# Designing an antibody Fv against a Nostocaceae helix-turn-helix protein

Our target is a helix-turn-helix type 11 domain-containing protein from Nostocaceae.

Target sequence: MTQVNCSTEVRERTEIIISSDMISLYEKQFSRQEVAKELNISVRTLTRYLEFAIGLIPDLSVYVDEFGTLNRRRIDSCHVEYLREVTDLLKNFSKERVISILTRKYSPIEND

Starting Fv, numbered sequentially along each chain: VH: EVQLQQSGPELVKPGASVKMSCKASGYNFTIFMMHWVKQKPGQGLEWIGYIYPLEDYTKYNEKFKGKATLTSDKSSSTAYMELSSLTSEDSAVYYCARFYVKNYWGQGTLVTVSA VL: DIVMTQSPATLSVTPGDRVSLSCRASQSVGSYLHWYRQKSHESPRLLIKYASTLASGIPSRFSGSGSGSDFTLSINSVEPEDVGVYYCQNSYQDTYTFGSGTKLEIK

Modelled complex:
């Protein structure tokens, strides 16, 4: 059974009127190969970006355990946009600047 | 098992510096921010700042800029804090803490600044 | 600078009492507000995250409410083990400010 783990806050902050096609996208999960292709990066680069982003974006904590081990969970569709944001920011800014932007926006603290 | 083990108590003179450590074990040290928190005897908690070891990125509470310096050594999974120009106001217990994915605290390092 | 003000400073209660602890932020922090308890001679322990979400392993008698600048921690039936100092902490915009603390005592 596949479960969508997108936060309600992500959906509620979106001012977009959600069609049936967009609802289907929010419920979908993607392989890391599929996400890497969508973002036009290698799977290796996606893994590095996910590792980088996990410490900065709380919703991405579902992909890591408390010991810092990345799991093999398929990527929830709404989380692809976090990874797109990270990818785009890293193309245009230093890592230091990207950390500042993301931490100010997401304010990371404990997730279970 | 995740543990944050801090260095032992320090008795120091005004005007000196002190450097304390926080050794992380049981997890991937580099991908989690390490925070530092001050607590004067019988008083509340005061956030000092954090280091993100993956990128050696630091952020400080403005009150502690120039007072505290945060560093880390990824090869030993150890975070460090140095306090400079010590005064009696710096006498406190200092905690290291990981707030993210799960909340973990060190046992604290007591610093006593005595003339 | 966000100042976190907690009231009352000390609260003396009888086991079984329902209590409420207040935390006020000097400006809105949205839901980026967390609650800790520190028992004597121990490190702080997270109780509530993001204003109202119970942290793992925390008894259901604890609850949190509020948003913006006014927050409340509630204990619906105080137990003797709940003695300690309670701190709120904001994490708004990557700053981490603790409140002044509320000491909970048993009469």
């Amino acid at each position: 059974m596949t479960q969508v783990n997108c936060s309600t806050e992500v959906r509620e902050r979106t001012e977009i009127i959600i069609s049936s096609d967009m609802i289907s996208l929010y419920e979908k999960q993607f392989s890391r190969q599929e996400v890497a292709k969508e973002l036009n990066i290698s799977v290796r680069t996606l893994t590095r970006y996910l590792e980088f982003a996990i410490g900065l974006i709380p919703d991405l904590s579902v992909y890591v355990d408390e010991f810092g081990t990345l799991n093999r969970r398929r990527i929830d569709s709404c989380h692809v946009e976090y990874l797109r944001e990270v990818t785009d920011l890293l193309k245009n800014f230093s890592k230091e600047r990207v950390i500042s932007i993301l931490t100010r926006k997401y304010s990371p603290i404990e997730n279970d | 098992e995740v543990q944050l083990q801090q260095s032992g108590p320090e008795l120091v003179k005004p005007g000196a510096s002190v450097k304390m450590s926080c050794k992380a074990s049981g997890y991937n040290f580099t991908i989690f921010m390490m925070h530092w928190v001050k607590q004067k005897p019988g008083q509340g908690l005061e956030w000092i700042g954090y280091i993100y070891p993956l990128e050696d990125y630091t952020k400080y509470n403005e009150k502690f800029k120039g007072k505290a310096t945060l560093t880390s050594d990824k090869s030993s999974s150890t975070a460090y804090m140095e306090l400079s120009s010590l005064t009696s106001e710096d006498s406190a217990v200092y905690y290291c803490a990981r707030f993210y994915v799960k909340n973990y605290w060190g046992q604290g390092t007591l610093v006593t600044v005595s003339a | 600078d966000i100042v976190m003000t907690q009231s009352p400073a000390t609260l003396s209660v009888t086991p079984g009492d329902r209590v409420s602890l207040s935390c006020r932020a000097s400006q809105s922090v949205g839901s980026y507000l967390h609650w800790y308890r520190q028992k004597s001679h121990e490190s702080p322990r997270l109780l509530i995250k993001y204003a109202s979400t119970l942290a793992s392993g925390i008894p259901s008698r604890f609850s949190g409410s509020g948003s913006g600048s006014d927050f409340t921690l509630s204990i619906n039936s105080v137990e003797p083990e709940d003695v300690g100092v309670y701190y709120c902490q904001n994490s708004y915009q990557d700053t981490y400010t603790f409140g002044s603390g509320t000491k909970l005592e048993i009469k």

Every structure here is computed, and so is every verdict on whether binding rises, falls or holds; nothing is measured.

## Round 1: VH V101I and VL D94S

We begin with VH V101I and VL D94S, and predicted affinity comes out even with the starting design, our first reference. In CDR-H3, Val101 only grazes the target, while the longer isoleucine rests against target Ser61 and Glu66. In CDR-L3, serine stays against target Thr103 but loses the aspartate's hydrogen bond to it. The effects may be small, or they may cancel. We keep neither swap.

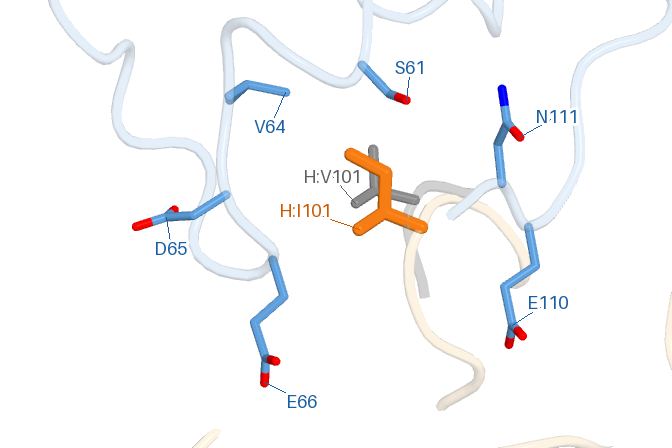
VH V101I near target Ser61, Glu66 and Asn111, with the old side chain gray, the new one orange and target residues blue. Dashes in these pictures mark polar contacts in a single prediction; only those that persist from model to model count as bonds in the text.

## Round 2: VH V101P

Once VH V101P is made, the binder is predicted to grip more tightly than the reference. Position 101 goes from glancing contact to a backbone hydrogen bond with target Asn111. Meanwhile VH Phe32 moves from target Gly68 to Ile54 and Gly55, and VH Met33 reaches target Thr103. Proline restricts the backbone, so it may hold CDR-H3 in a shape that seats its neighbors better. This becomes the reference.

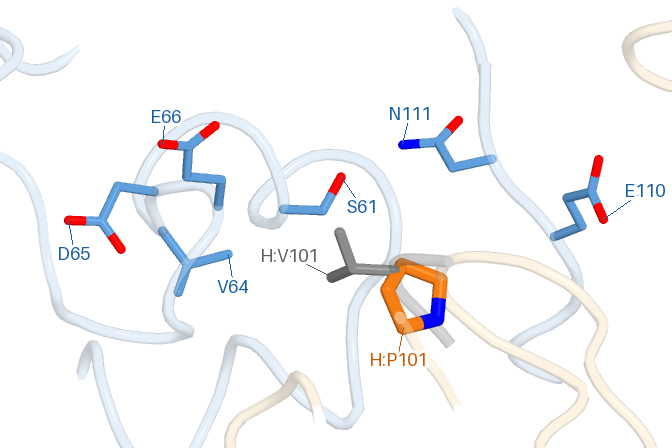
VH V101P with target Ser61, Val64, Glu66 and Asn111.

## Round 3: VH F32L

In the VH F32L variant, predicted recognition is far poorer than in the reference. The CDR-H1 phenylalanine lies against target Ile54 and Gly55, whereas leucine only skims Gly55 and Gly68. Glycine leaves the helix surface exposed, and a broad, flat ring probably covers it better than a branched chain can. Phe32 stays.

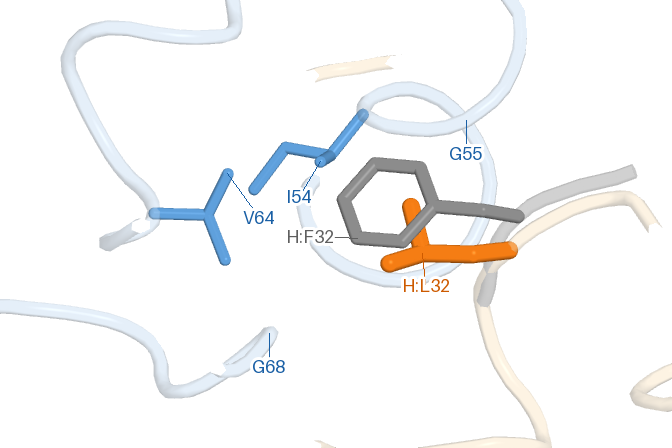
VH F32L with target Ile54, Gly55, Val64 and Gly68.

## Round 4: VH E55G and VH Y100N

If we introduce VH E55G and Y100N, modeled binding weakens sharply. In the reference, Glu55 of CDR-H2 forms a salt bridge with target Lys95. Tyr100 of CDR-H3 hydrogen-bonds to the backbone of target Ile54 and fits among Gly55, Pro58, Ser61, Pro108 and Ile109. The variant cannot be placed reliably on the target, so we have no new contacts to read and cannot divide the blame. Both swaps are dropped.

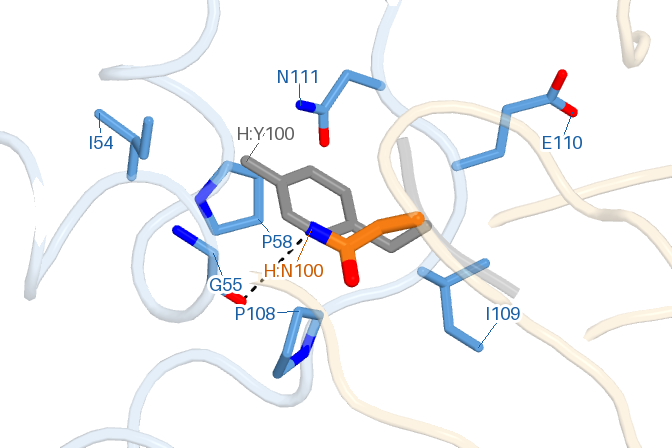
VH Y100N with target Ile54, Gly55, Pro58, Pro108 and Ile109.

## Round 5: VH Y57M

The modeled complex suggests that VH Y57M greatly loosens binding relative to the reference. Yet methionine touches the same target residues as the CDR-H2 tyrosine, Glu96 and Ile99. Elsewhere, VH Phe32 loses target Ile54 and VH Glu55 loses target Phe52. Perhaps the rigid ring braces the surrounding interface, but the contacts alone don't account for so large a drop. We keep Tyr57.

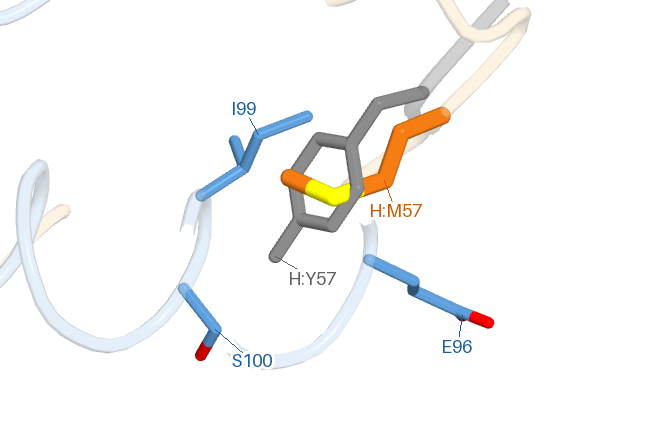
VH Y57M with target Glu96, Ile99 and Ser100.

## Round 6: VL Q93G and VL D94G

With VL Q93G and D94G, predicted affinity comes out ahead of the reference. Notice what these CDR-L3 positions give up: Gln93's hydrogen bond to target Arg104 and Asp94's to target Thr103. Both glycines retain backbone hydrogen bonds to target Ser107, and VL Tyr96 gains one to the backbone of target Pro108. A trimmer, more flexible loop may settle better here. We can't credit either glycine alone, and both enter the new reference.

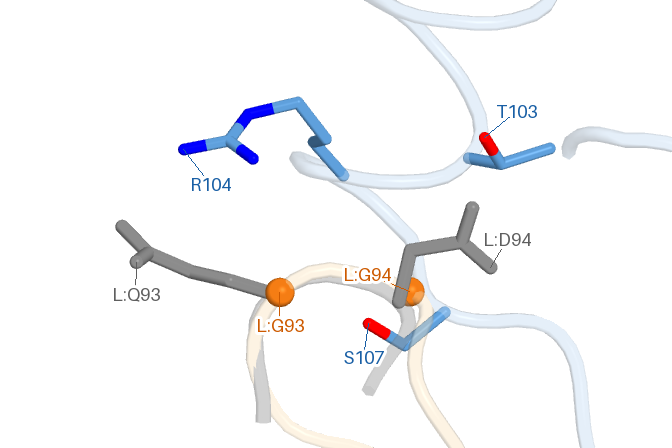
VL Q93G and D94G with target Thr103, Arg104 and Ser107.

## Round 7: VH I31H

After VH I31H, we expect a looser grip than the reference has. In CDR-H1, isoleucine leans on target Glu51. Histidine instead contacts target Ile54 and hydrogen-bonds to the backbone of Gly68. The extra bond evidently doesn't pay for the exchange, perhaps because a polar ring costs more to strip of water. Ile31 remains.

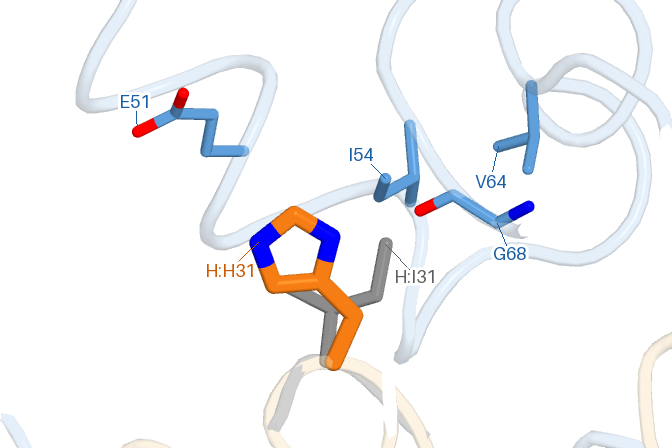
VH I31H with target Glu51, Ile54, Val64 and Gly68.

## Round 8: VL Y32V

For VL Y32V, computed recognition falls below that of the reference. The CDR-L1 tyrosine lies against target Ser107 and hydrogen-bonds to the backbone of Lys105. Valine has neither the reach nor the hydroxyl, and hardly meets Ser107. The salt bridge from VL Lys49 to target Glu110 also disappears. We keep the tyrosine.

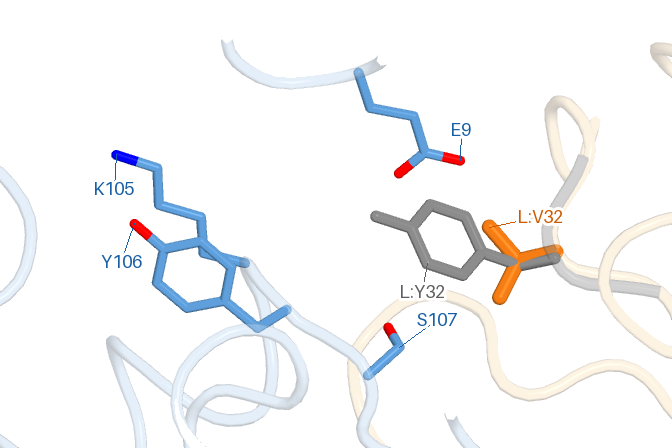
VL Y32V with target Lys105, Tyr106 and Ser107.

## Round 9: VH Y52S

If VH Y52S goes in, binding is predicted to become much weaker. This CDR-H2 tyrosine does two jobs, hydrogen-bonding to the backbone of target Phe52 and nestling against Leu56 and Ile99. Serine has a hydroxyl too, but on so short a side chain it does neither job and merely brushes Ile99. The hydrophobic patch is probably left poorly covered. The reference stands.

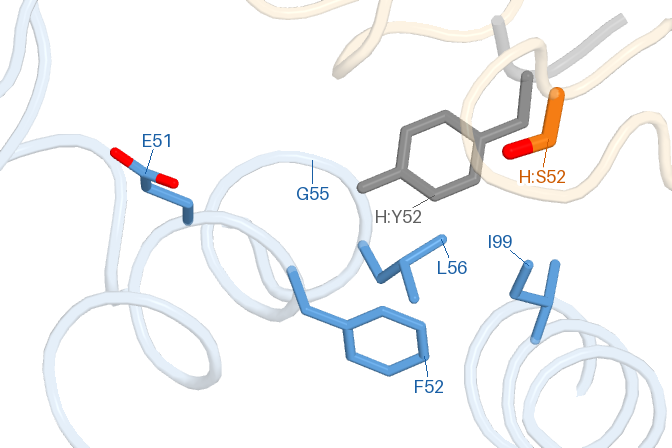
VH Y52S with target Phe52, Leu56 and Ile99.

## Round 10: VH P101V

The model suggests that VH P101V, which restores the starting residue, loosens binding greatly against the reference. Valine here keeps the backbone hydrogen bond with target Asn111, so that bond cannot explain proline's advantage. What goes is the contact of VH Phe32 with target Ile54 and Gly55, and of VH Lys102 with target Glu110. This supports the idea that proline works through loop shape, and we retain it.

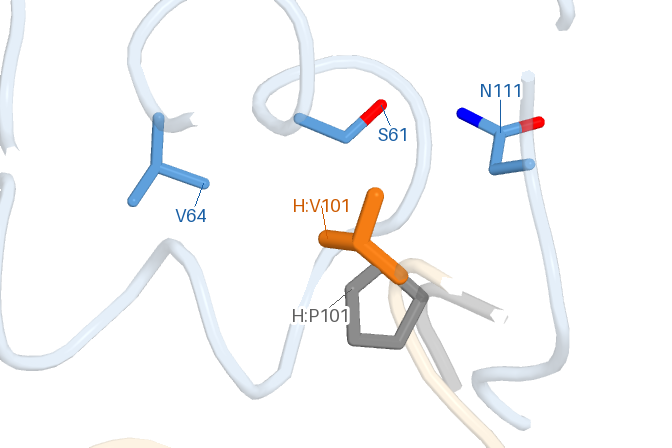
VH P101V with target Ser61, Val64 and Asn111.

## Round 11: VH P101M and VL Y96W

The predicted affinity of the VH P101M and VL Y96W variant trails the reference. Methionine loses the bond to target Asn111 but reaches Ser61, Val64, Asp65 and Glu66, while VH Phe32 again leaves target Ile54 and Gly55. In CDR-L3, tryptophan loses tyrosine's hydrogen bond to the backbone of target Pro108 and finds no lasting contact. Either swap could be responsible, and neither is kept.

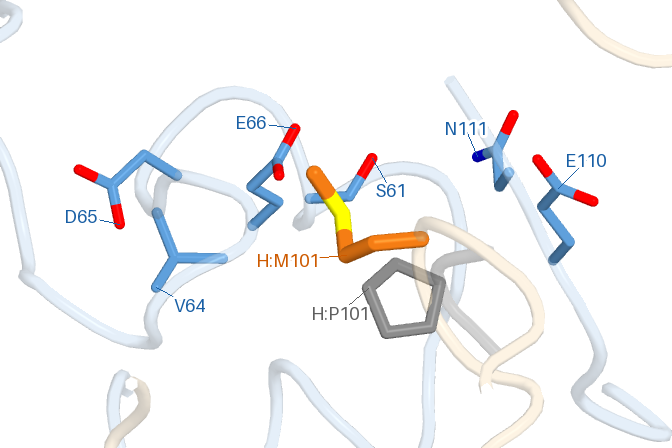
VH P101M with target Ser61, Val64, Asp65, Glu66 and Asn111.

## Round 12: VH Y52R and VH Y57N

Once VH Y52R and Y57N are made, the predicted grip is far looser than the reference's. Arginine hydrogen-bonds to the backbone of target Glu51 and Phe52 and touches Leu56, but gives up Ile99. Asparagine keeps target Ile99 and loses Glu96. We can't separate the two, although the result fits the earlier single swaps: this surface seems to prefer aromatic rings. Both tyrosines stay.

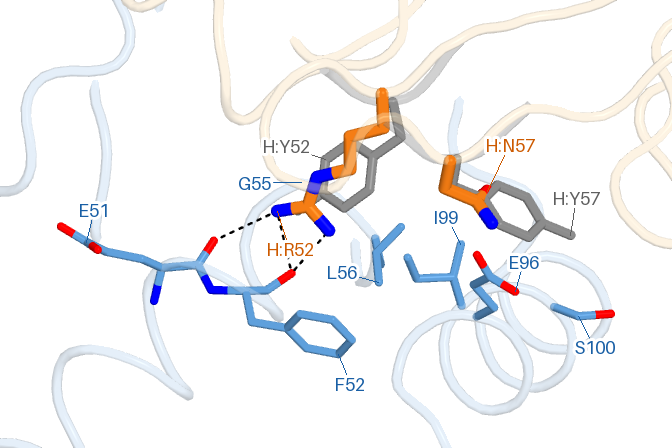
VH Y52R and Y57N with target Glu51, Phe52, Leu56, Glu96 and Ile99.

## Round 13: VL K49Y and VL A55K

With VL K49Y and A55K, modeled recognition is about equal to the reference's. Framework Lys49 forms salt bridges with target Glu110 and Asp112; tyrosine still touches both and hydrogen-bonds to Asp112. In CDR-L2, where alanine scarcely reaches target Glu110, the new lysine forms a salt bridge with it. Moving the positive charge may thus compensate for removing it at 49. The reference is unchanged.

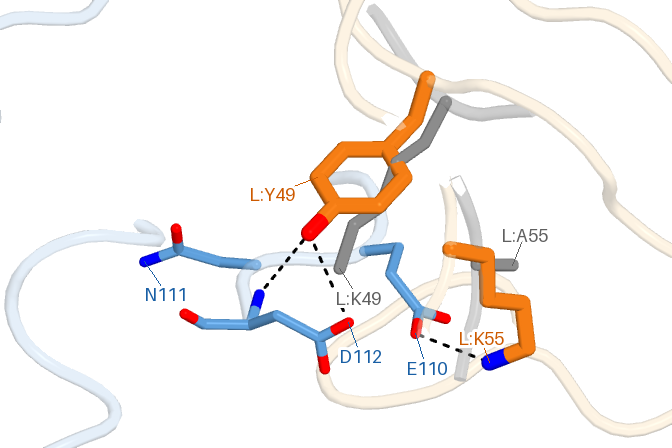
VL K49Y and A55K with target Glu110, Asn111 and Asp112.

## Round 14: VL Y32N and VL Y96L

If we introduce VL Y32N and Y96L, binding is expected to weaken. Each tyrosine hydrogen-bonds to the target backbone, Tyr32 at Lys105 and Tyr96 at Pro108, and both bonds vanish. Asparagine makes only faint contact with target Ser107, as leucine does with Ile109. The replacements are probably too short, though their separate costs are unknown. We drop both.

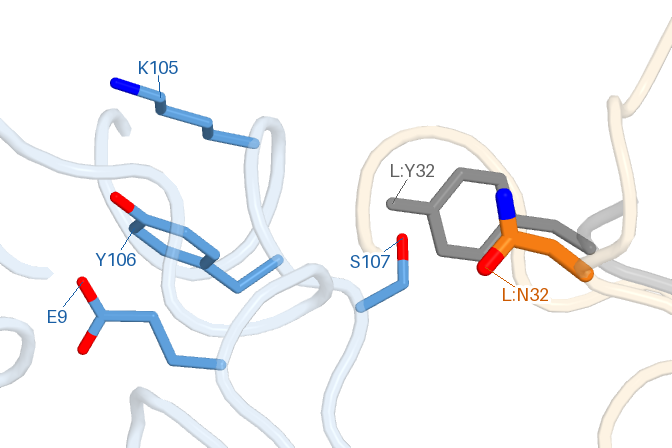
VL Y32N with target Lys105, Tyr106 and Ser107.

## Round 15: VL K49A

The modeled complex indicates that VL K49A loosens binding compared with the reference. Alanine gives up the salt bridges to target Glu110 and Asp112 and the hydrogen bond to the backbone of Asn111. Unlike round 13, nothing supplies a replacement charge or a long polar side chain, which this acidic tail appears to want. Lys49 stays.

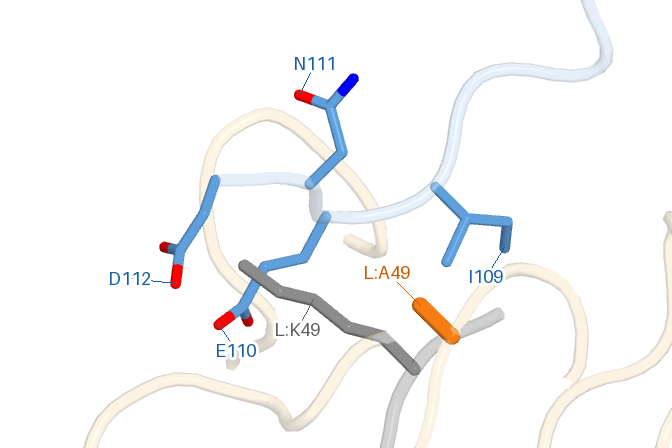
VL K49A with target Ile109, Glu110, Asn111 and Asp112.

## Round 16: VH E55I

For VH E55I, predicted affinity comes out far behind the reference. Glutamate lies along target Phe52 and Ile99 while pairing with Lys95. Isoleucine might suit the first two, but it cannot form the salt bridge, and the model finds no dependable binding arrangement. Lost charge pairing is a plausible cause, here and perhaps in round 4. We keep Glu55.

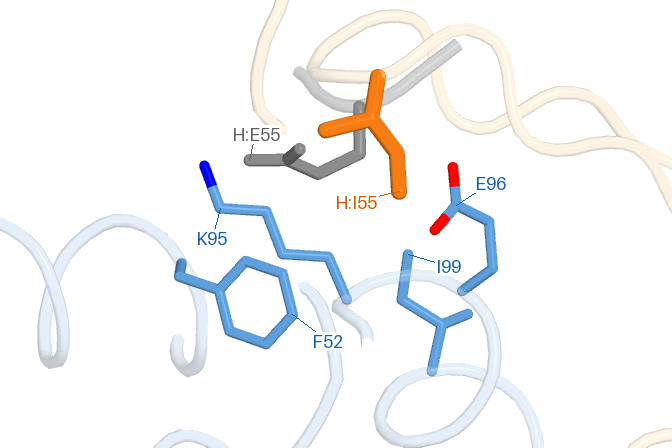
VH E55I with target Phe52, Lys95, Glu96 and Ile99.

## Round 17: VL S91N

With VL S91N in place, the binder is predicted to hold on more tightly than the reference. The CDR-L3 serine bonds to target Ser107 only through its own backbone. Asparagine keeps that link, adds hydrogen bonds to Ser107's backbone and side chain, and touches target Ile109. An amide can both donate and accept, which seems to suit this loop well enough to outweigh losses elsewhere, including the bond from VH Pro101 to target Asn111. This is our new reference.

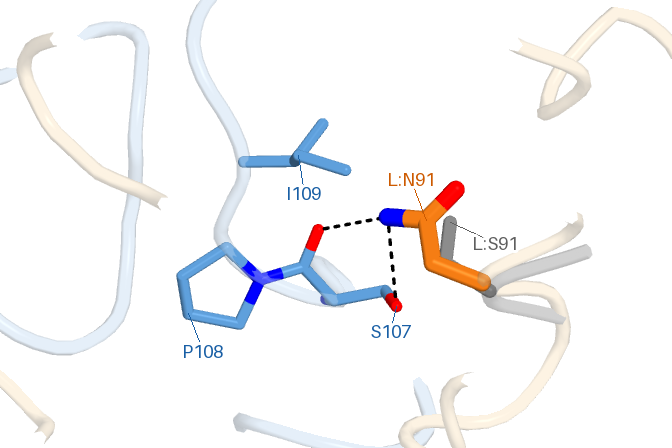
VL S91N with target Ser107, Pro108 and Ile109.

## Round 18: VH Y27E and VL Y96F

In the variant with VH Y27E and VL Y96F, predicted recognition is far poorer than in the reference. Tyr27 of CDR-H1 rests against target Phe67, which glutamate all but loses. Phenylalanine at VL 96 still touches target Ile109 but lacks the hydroxyl that bonds to the backbone of Pro108. Either loss could matter, and we take neither swap.

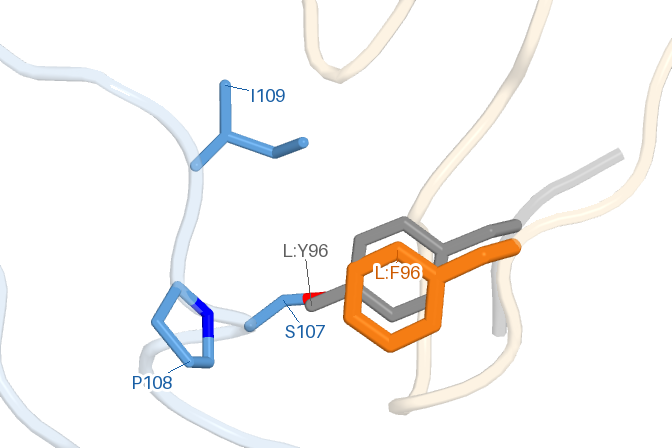
VL Y96F with target Ser107, Pro108 and Ile109.

## The resulting design

The best design is the reference from round 17. It carries VH V101P and VL S91N, Q93G and D94G, and is predicted to bind far better than the start, with a confidently modeled interface.

Final sequence: VH: EVQLQQSGPELVKPGASVKMSCKASGYNFTIFMMHWVKQKPGQGLEWIGYIYPLEDYTKYNEKFKGKATLTSDKSSSTAYMELSSLTSEDSAVYYCARFYPKNYWGQGTLVTVSA VL: DIVMTQSPATLSVTPGDRVSLSCRASQSVGSYLHWYRQKSHESPRLLIKYASTLASGIPSRFSGSGSGSDFTLSINSVEPEDVGVYYCQNNYGGTYTFGSGTKLEIK

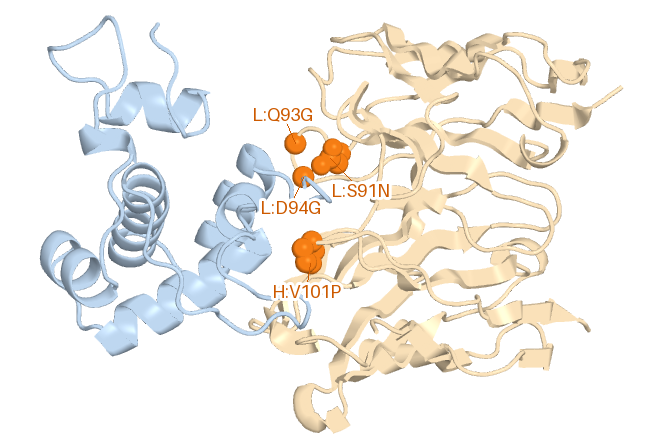
The whole final complex, with the target pale blue, the binder pale orange and side chains that differ from the start as orange spheres.

## What this target wants from a binder

On the target's helices, the predictions favor aromatic side chains: VH Phe32 over target Ile54 and Gly55, VH Tyr52 against target Leu56 and Ile99, and VH Tyr57 against target Glu96 and Ile99. Beside them, they favor VH Glu55, paired with target Lys95, and proline at VH 101, probably for loop shape.

Along the target's tail, they favor VL Asn91 to hydrogen-bond with Ser107, the glycine pair at VL 93 and 94, and a positive charge near Glu110, supplied by VL Lys49. Tyrosine at VL 32 and isoleucine at VH 31 also fare better than the replacements tried. The tyrosines at VH 27, VH 100 and VL 96 make persuasive contacts, but they change only in pairs with other residues, so their individual worth is less certain.

The predictions warn against replacing the aromatic rings with smaller or more flexible side chains, and against removing a salt bridge without a substitute. An added contact is no guarantee either: here, the modeled gains seem to depend on how well the loops sit together against the target.